The target is the regulatory protein RecX from Chloroflexota.

Target sequence: MAEANHLEESLPEIIGRKNYVRAVVLAQKLGYPESEIRHMQELALKQMACDYRNGFAVRNLAREWGFSKADLENVLMTALGEYENVSDKKRLRQCYDVKTGKYLTLLQWVKQFLSA

Starting nanobody, numbered sequentially along the chain: QVQLQESGGGLVQPGGSLRLSCAASGLSIRDTESSWYRQAPGKERELVATTLPFRGYKQYADSVKGRFTISRDNAKNTVSLQMNSLKPEDTAVYYCNLKDLSLPDGDDYWGQGTQVTVSS

The two are predicted to dock like this:
């Protein structure tokens, strides 16, 4: 059995760790269909925005992967819809936002991010 | 709220086939790791099949390989398990499980189960 995670880690193992940026890189090397690579890129963008509130990462990855402003907006608005159907704890969680100096819910953060 | 509804269970003779279906509401299966588990009387719940939304990646318990096929239909928001060449040992309650890939602490969601009985 292969034991080296760094060099021989399988795509399912990488996805299991929710390392979607690395999953995109591996899927590209393995020649996955573009639609599936796009799907992993969307998961990465959702993660960086919704879990980490990392606007810098979102903009850089979106640019690198060729997401238009409309594409990115659709990804993030879809993610908001999904959050409305999960626990209130995540939907209503407020996190400090350095740009505005305020604590924002996910909805507020996404709207502010997209308006910039 | 998320709800999973299994269907397609029933009584079947050895060698027969059944197709289980799991309809999800409140959650898109597109971003899920989708699985079927089963629990026979007096036994622990065990993984039967699992799939990711990428390249049709699928894993099966050794006892069902070549006989069972897990599939997904994003348009109908359903996960299915085609069970062929059924054996008495496949008798169990079968549960649908979805794990949300888009959340860091993603909850597992479970259906109520559907009974599969293989007997003459």
């Amino acid at each position: 059995m292969a034991e080296a995670n760094h060099l021989e880690e399988s795509l399912p193992e990488i996805i299991g760790r929710k390392n979607y940026v690395r999953a995109v890189v591996l899927a590209q090397k393995l020649g996955y269909p573009e639609s599936e690579i796009r799907h992993m890129q969307e998961l990465a963008l959702k993660q960086m925005a919704c879990d980490y509130r990392n606007g810098f990462a979102v903009r850089n990855l979106a640019r690198e992967w060729g997401f238009s402003k409309a594409d990115l907006e659709n990804v993030l608005m879809t993610a908001l819809g999904e959050y409305e159907n999960v626990s209130d704890k995540k939907r209503l969680r407020q996190c400090y936002d350095v740009k505005t100096g305020k604590y924002l819910t996910l909805l507020q953060w996404v709207k502010q991010f997209l308006s910039a | 709220q998320v709800q999973l509804q299994e269907s397609g269970g029933g009584l079947v003779q050895p060698g027969g086939s059944l197709r289980l279906s799991c309809a999800a509401s409140g959650l898109s299966i597109r971003d899920t790791e989708s699985s079927w588990y089963r629990q026979a009387p007096g036994k622990e719940r065990e993984l039967v099949a699992t799939t990711l939304p990428f390249r049709g990646y699928k894993q099966y318990a050794d006892s069902v390989k070549g006989r069972f096929t897990i599939s997904r239909d994003n348009a109908k928001n359903t996960v299915s398990l085609q069970m062929n060449s059924l054996k008495p040992e496949d008798t169990a309650v079968y549960y649908c499980n979805l794990k949300d890939l888009s959340l860091p602490d993603g909850d597992d969601y479970w259906g109520q189960g559907t009974q599969v009985t293989v007997s003459s």

All structures and binding outcomes here are computed predictions, not measurements.

Trial 1. Can the nanobody variant p.Arg55Ser/p.Tyr57Gln out-bind the reference (the best design so far, initially the starting one)? In CDR2, Arg55 hydrogen-bonds to the backbone of RecX Leu30, lies against Tyr32 and bonds through its own backbone to Glu36. Tyr57 rests on RecX Pro12.

Prediction: No, it falls short. The variant cannot be placed reliably on RecX. Shrinking both side chains may remove too much packing surface.

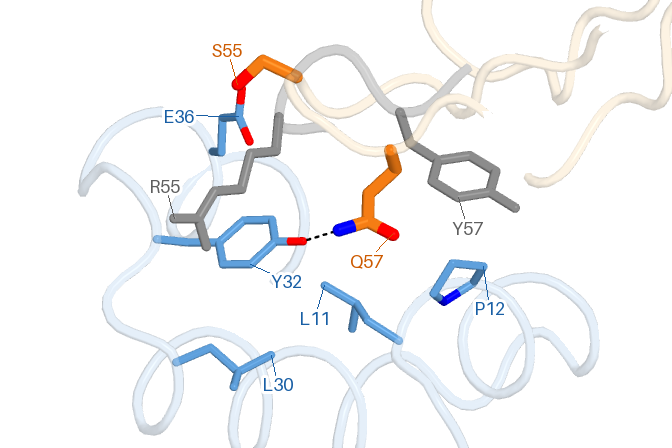
p.Arg55Ser/p.Tyr57Gln near RecX Pro12, Leu30, Tyr32 and Glu36, with old side chains gray, new ones orange and target residues blue. The close-ups each come from a single predicted structure, whose polar contacts are dashed; the text follows the consensus of the predictions, so the two can differ.

Trial 2. Does p.Arg30Asn/p.Leu103Arg/p.Pro104Leu outperform the reference at binding? Arg30 in CDR1 touches RecX His39 and forms a salt bridge with Glu42, though close to positive Lys46. In CDR3, Leu103 meets RecX Tyr83 and makes a backbone hydrogen bond to Lys18, while Pro104 touches Asp51.

Prediction: No, it underperforms, with no dependable pose. Losing a salt bridge, a greasy side chain or proline's rigidity could each contribute.

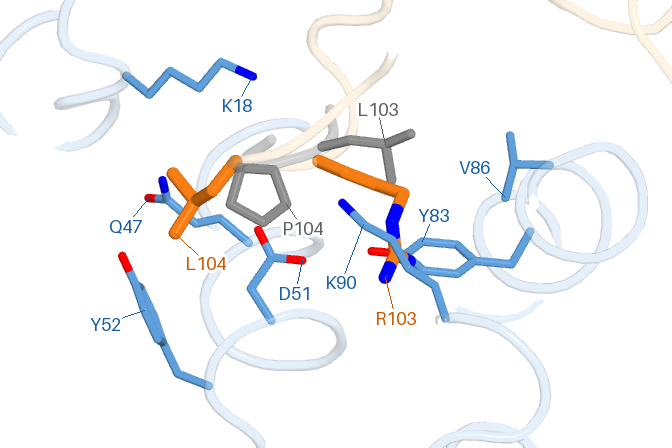
p.Leu103Arg/p.Pro104Leu, overlaid on the earlier pose, near RecX Lys18, Asp51 and Tyr83.

Trial 3. How does binding shift, if at all, with p.Leu52Phe/p.Phe54Leu? In CDR2, Leu52 sits against RecX Pro12 and Ile15, and Phe54 against Ile15, His39, Met40 and Leu43.

Prediction: It shifts downward, and the docking becomes uncertain. The swap preserves overall hydrophobicity, so this patch probably cares about shape too.

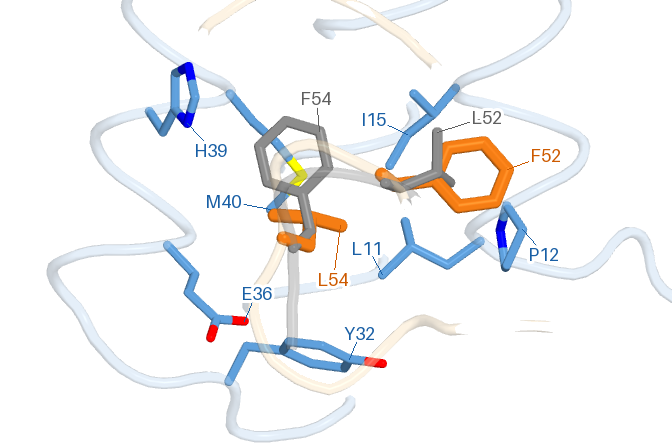
p.Leu52Phe/p.Phe54Leu near RecX Pro12, Ile15, His39 and Met40.

Trial 4. Is p.Tyr109Phe a stronger binder than the reference? Tyr109 in CDR3 only grazes RecX Val86.

Prediction: No, about equivalent, so the reference stays. Phe109 settles against RecX Val86 and Pro104 reaches RecX Lys90, but the binder's Asp100 comes near the similarly negative RecX Glu82. The hydroxyl seems to matter little in this design.

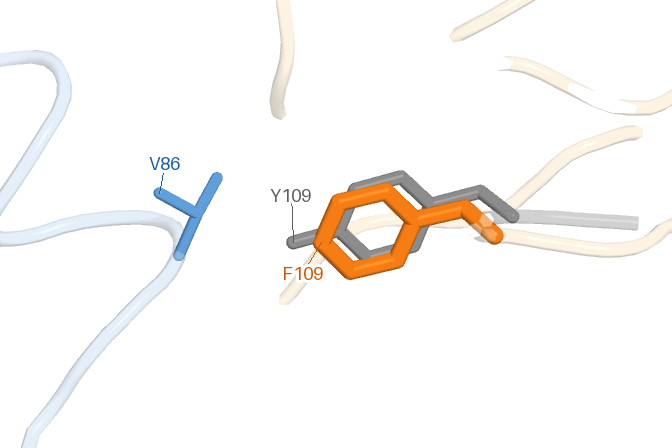
p.Tyr109Phe beside RecX Val86.

Trial 5. Should p.Gly26Leu/p.Asp31Glu/p.Leu103Ile be considered a downgrade? In CDR1, Gly26 brushes RecX Asn85. Asp31 forms a salt bridge with RecX Lys46, hydrogen-bonds to His39 and touches Leu43, with negative Glu82 nearby. Leu103 contacts RecX Lys18 and Tyr83.

Prediction: Yes, a downgrade, and no convincing complex emerges. Glutamate keeps the charge but reaches farther, isoleucine branches closer to the backbone, and replacing glycine restricts the loop. Any of these could disturb the fit.

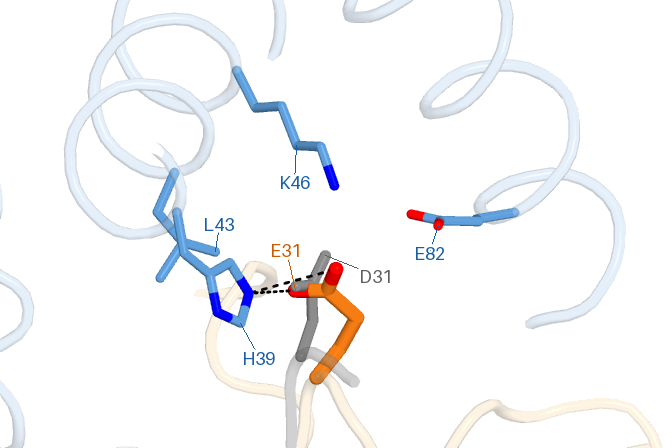
p.Asp31Glu among RecX His39, Leu43, Lys46 and Glu82.

Trial 6. Does p.Leu52Phe/p.Leu103Ile/p.Asp105Asn help or hurt? Leu52 covers RecX Pro12 and Ile15, Leu103 contacts Lys18 and Tyr83, and Asp105 in CDR3 just reaches Lys90.

Prediction: It hurts, leaving the pose unresolved. Phe52 and Ile103 have each now appeared in two losing variants, which suggests a preference for leucine, though neither is tested alone.

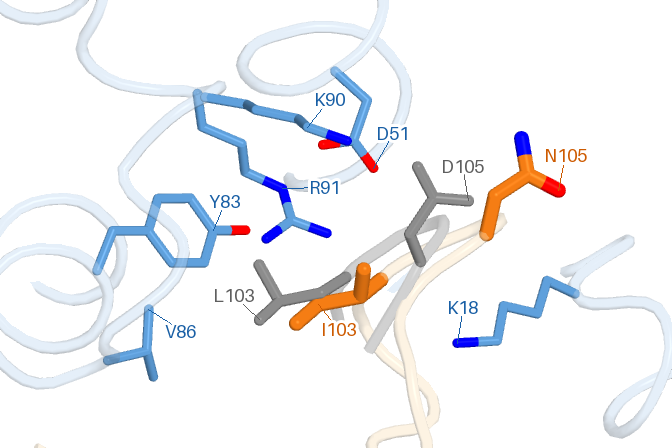
p.Leu103Ile/p.Asp105Asn near RecX Lys18, Tyr83 and Lys90.

Trial 7. Can p.Phe54Ala/p.Arg55Tyr/p.Tyr57Val out-bind the reference? Phe54 lies on RecX Ile15, His39, Met40 and Leu43, Arg55 engages Leu30, Tyr32 and Glu36, and Tyr57 touches Pro12.

Prediction: No, it falls short and has no trustworthy placement. Alanine would leave much of the space under Phe54 empty, a plausible cause, although its neighbours change too.

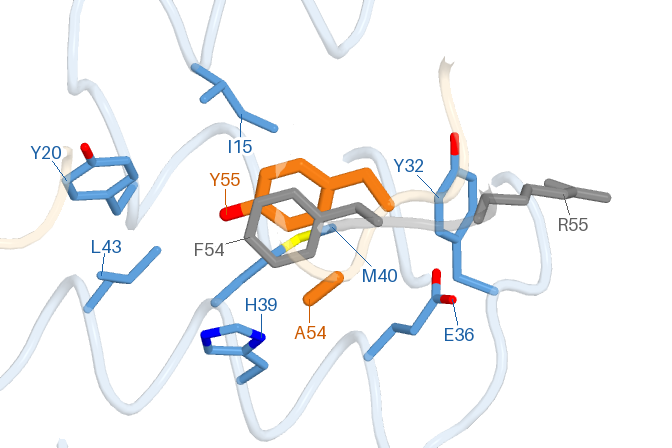
p.Phe54Ala/p.Arg55Tyr, overlaid on the earlier pose, near RecX Ile15, Tyr32, Glu36, His39 and Met40.

Trial 8. Does p.Leu101Tyr/p.Pro104Glu outperform the reference? Leu101 in CDR3 leans on RecX Ile15 and hydrogen-bonds through its backbone to Tyr20. Pro104 touches RecX Asp51.

Prediction: No, it underperforms, and its position on RecX is unclear. Tyrosine may be too bulky, and glutamate may be repelled by RecX Asp51.

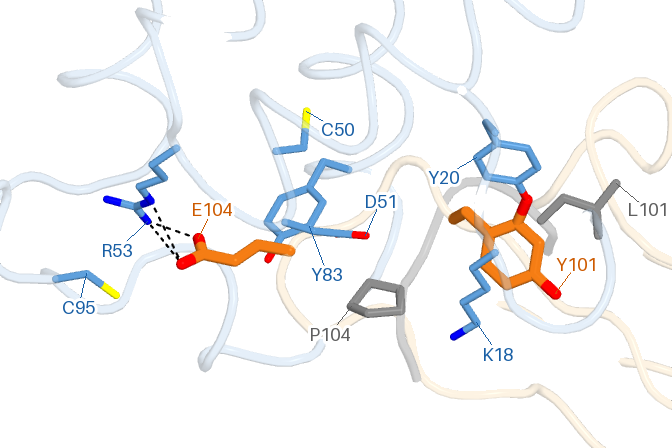
p.Leu101Tyr/p.Pro104Glu near RecX Lys18, Tyr20 and Asp51.

Trial 9. Which way, if any, does p.Asp31Arg shift binding? Asp31 pairs with RecX Lys46 and contacts His39 and Leu43, close to Glu82.

Prediction: It shifts downward, with no reliable pose. Reversing the charge probably turns attraction to RecX Lys46 into repulsion, which nearby Glu82 apparently cannot offset.

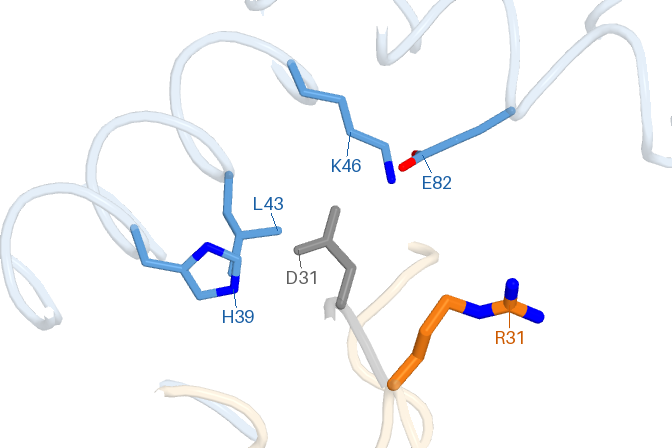
p.Asp31Arg among RecX His39, Leu43, Lys46 and Glu82.

Trial 10. Is p.Ser102Leu a stronger binder than the reference? Ser102 in CDR3 makes only glancing contact with RecX Tyr20, Leu43, Glu82 and Tyr83.

Prediction: Yes, much stronger, and it becomes the reference. Leu102 nestles against RecX Tyr20, Leu43 and Lys46, and its backbone bonds to Arg91. Leucine likely fills a hollow that small, polar serine leaves open. Elsewhere, the binder's Ser28 and Tyr57 gain hydrogen bonds to RecX Glu82 and Tyr32, respectively, while Phe54, Arg55 and Asp100 give up some contact.

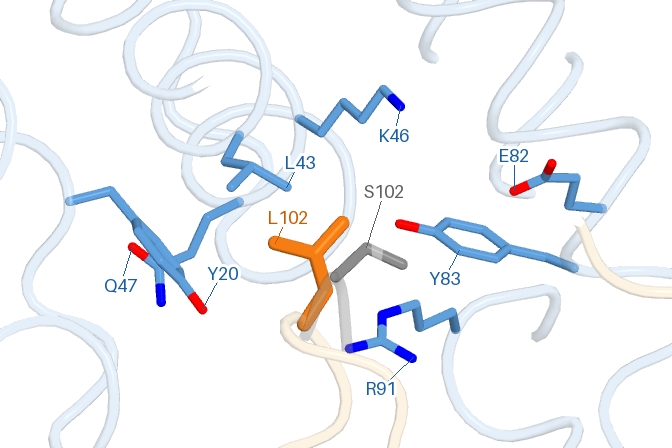
p.Ser102Leu among RecX Tyr20, Leu43, Lys46, Tyr83 and Arg91.

Trial 11. Is p.Leu101Glu a downgrade from this reference? Leu101 now makes backbone hydrogen bonds to RecX Lys18 and Tyr20.

Prediction: Yes, a large downgrade, with no credible docking. Glutamate could make the same backbone bonds, so the likely problem is placing a charge near nonpolar RecX Ile15 and Leu43.

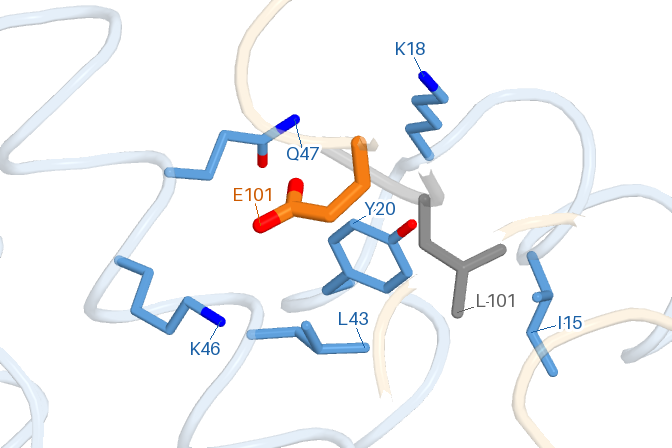
p.Leu101Glu near RecX Ile15, Lys18, Tyr20 and Leu43.

Trial 12. Does p.Arg30Lys/p.Asp100Glu help or hurt? Arg30 touches RecX His39 and pairs with Glu42 near Lys46, while Asp100 in CDR3 skims Lys18.

Prediction: It hurts greatly. The binder shifts, neither new residue holds a steady contact, and CDR1 loses hydrogen bonds to RecX His39, Glu82 and Asn85. Both charges are preserved, so side-chain geometry probably matters at one or both positions.

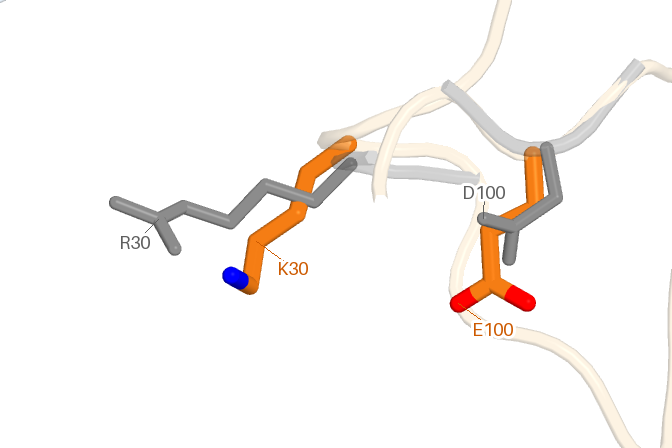
p.Arg30Lys/p.Asp100Glu, with the old binder overlaid on the new pose and no target residue close enough to draw.

Trial 13. Can p.Phe54Arg/p.Tyr57Glu/p.Leu101Trp out-bind the reference? Phe54 contacts RecX Ile15, Glu36, His39 and Met40. Tyr57 lies on RecX Leu11, Pro12 and Tyr32, hydrogen-bonding to the last, and Leu101's backbone holds Lys18 and Tyr20.

Prediction: No, it falls far short, without a settled pose. Two charges land on largely nonpolar surface, and tryptophan may crowd CDR3.

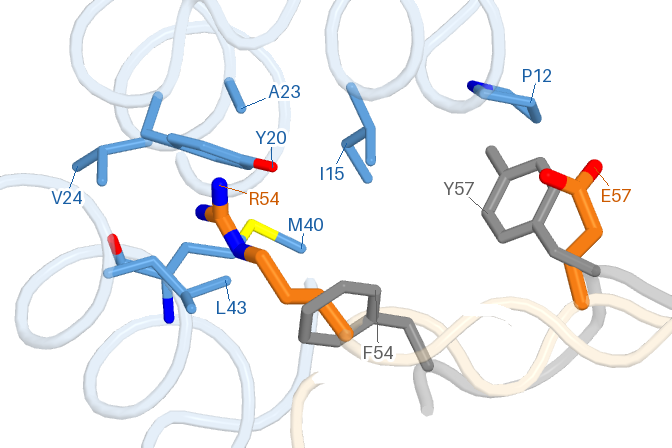
p.Phe54Arg/p.Tyr57Glu, overlaid on the earlier pose, near RecX Pro12, Ile15, Met40 and Leu43.

Trial 14. Does p.Phe54Tyr/p.Leu101Met/p.Tyr109Leu outperform the reference? Phe54 occupies the patch around RecX Ile15 and Met40, Leu101 bonds to Lys18 and Tyr20, and Tyr109 lightly touches Val86 and Ser87.

Prediction: No, it underperforms by a wide margin and cannot be docked with confidence. A buried hydroxyl at 54 or a more flexible chain at 101 might be costly, but the three mutations cannot be separated.

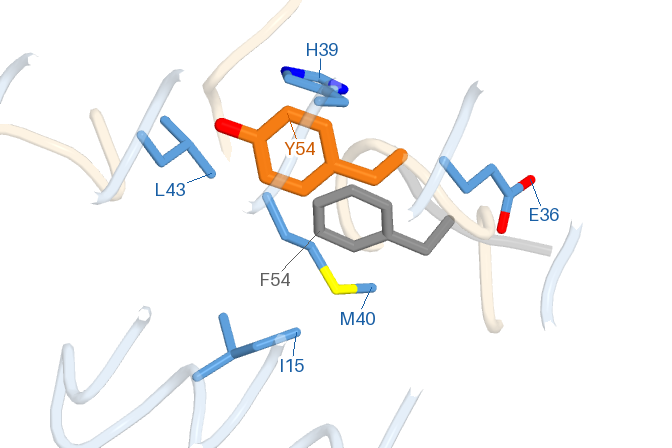
p.Phe54Tyr, overlaid on the earlier pose, among RecX Ile15, Glu36, His39, Met40 and Leu43.

Trial 15. How does binding shift with p.Tyr57Phe/p.Asp100Phe? Tyr57 contacts RecX Leu11 and Pro12 and hydrogen-bonds to Tyr32, while Asp100 hardly reaches Lys18.

Prediction: It shifts sharply upward, and this variant becomes the reference. Phe57 gives up the hydrogen bond but lies against RecX Leu11, Pro12, Ile15 and Tyr32. Phe100 gains RecX Glu82, Tyr83 and Val86, and the binder's framework Val2 also meets Val86. Burying more nonpolar surface and removing an acid near RecX Glu82 could both help, though neither mutation can be credited alone.

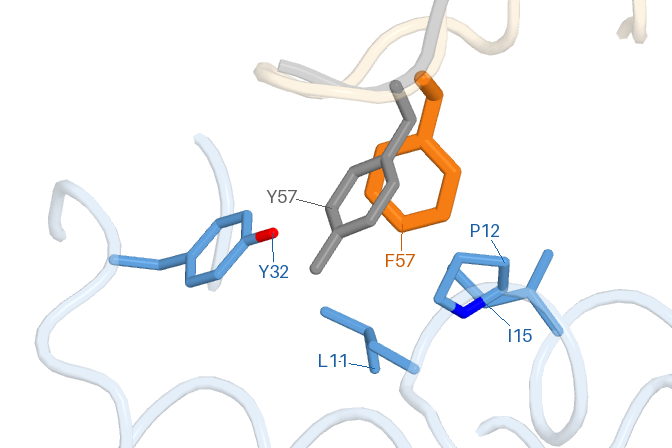
p.Tyr57Phe against RecX Leu11, Pro12, Ile15 and Tyr32.

Trial 16. Is p.Ser34Thr/p.Arg55Gly/p.Asp108Glu a stronger binder than the reference? Ser34 in CDR1 and Asp108 in CDR3 have no lasting target contact. Arg55 rests on RecX Tyr32 and Pro33, and its backbone bonds to Glu36.

Prediction: Yes, stronger, and it takes over as the reference. Gly55 keeps the backbone bond, while Thr34 and Glu108 make no consistent contact. The binder's Leu27 gains RecX Val86 and Asp31 bonds to His39, but a few other contacts go. The arginine side chain appears dispensable here, yet the contacts do not clearly explain the gain.

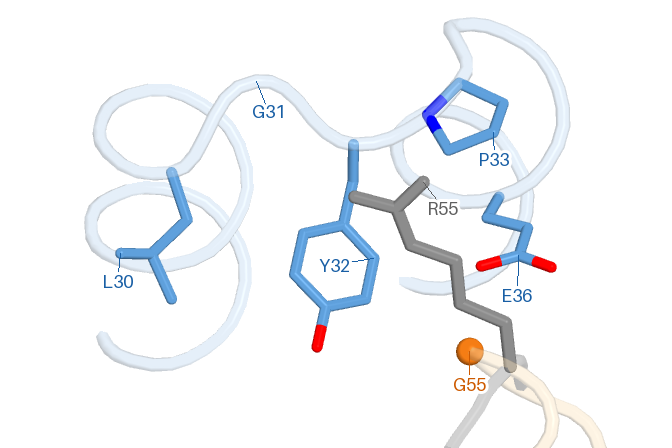
p.Arg55Gly beside RecX Tyr32, Pro33 and Glu36.

Trial 17. Should p.Leu27Met/p.Gly106Glu/p.Tyr109Ile be considered a downgrade? Leu27 in CDR1 sits on RecX Glu82 and Val86. In CDR3, Gly106 grazes RecX Lys18 and Tyr109 hydrogen-bonds to the backbone of Ser87.

Prediction: Yes, a large downgrade. None of the new residues stays in contact, Phe100 loses RecX Lys18 and Tyr83, and the binder's Asp107 approaches negative RecX Asp88. The mutations together probably loosen this edge of the interface.

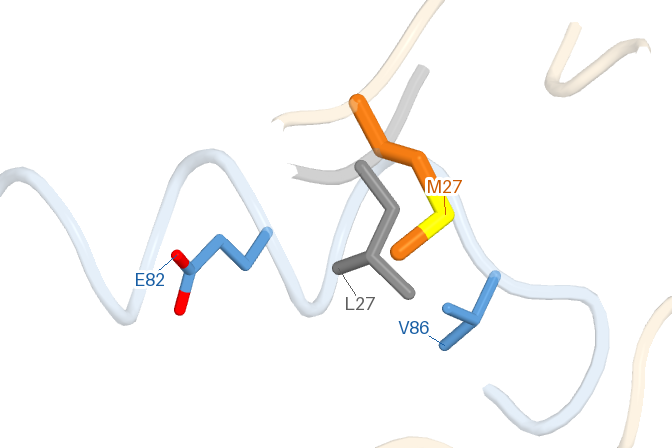
p.Leu27Met near RecX Glu82 and Val86.

The best design comes from trial 16 and carries p.Ser34Thr/p.Arg55Gly/p.Tyr57Phe/p.Asp100Phe/p.Ser102Leu/p.Asp108Glu. It is predicted to bind far better than the starting nanobody, with a confidently modelled interface.

Final sequence: QVQLQESGGGLVQPGGSLRLSCAASGLSIRDTETSWYRQAPGKERELVATTLPFGGFKQYADSVKGRFTISRDNAKNTVSLQMNSLKPEDTAVYYCNLKFLLLPDGDEYWGQGTQVTVSS

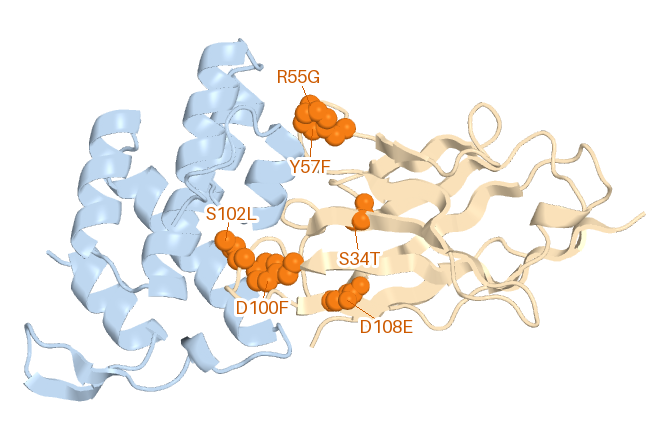
The final complex, with RecX pale blue, the binder pale orange and side chains that differ from the start as orange spheres.

The predictions favor well-fitted hydrophobic side chains in two regions. In CDR2, Leu52, Phe54 and Phe57 cover the RecX surface formed by Leu11, Pro12, Ile15, Tyr32, His39, Met40 and Leu43, while glycine suffices at 55 for the backbone bond to Glu36. In CDR3, Phe100 lies on RecX Glu82, Tyr83 and Val86, and leucines 101 to 103 span Leu43, Lys46, Gln47 and Tyr83, with Pro104 against Asp51 and Arg91. Leucine at 102 has the clearest support, being the only improvement made by a single mutation.

Around these patches, the predictions favor keeping the binder's Arg30 opposite RecX Glu42 and Asp31 opposite Lys46, with Leu27 on Val86 and Tyr109 bonded to Ser87. They argue against a positive charge at binder position 31 and a negative one at 101. Replacing Leu52, Phe54 or Leu103 also looks risky, even with similar residues, although that evidence comes only from combined mutations.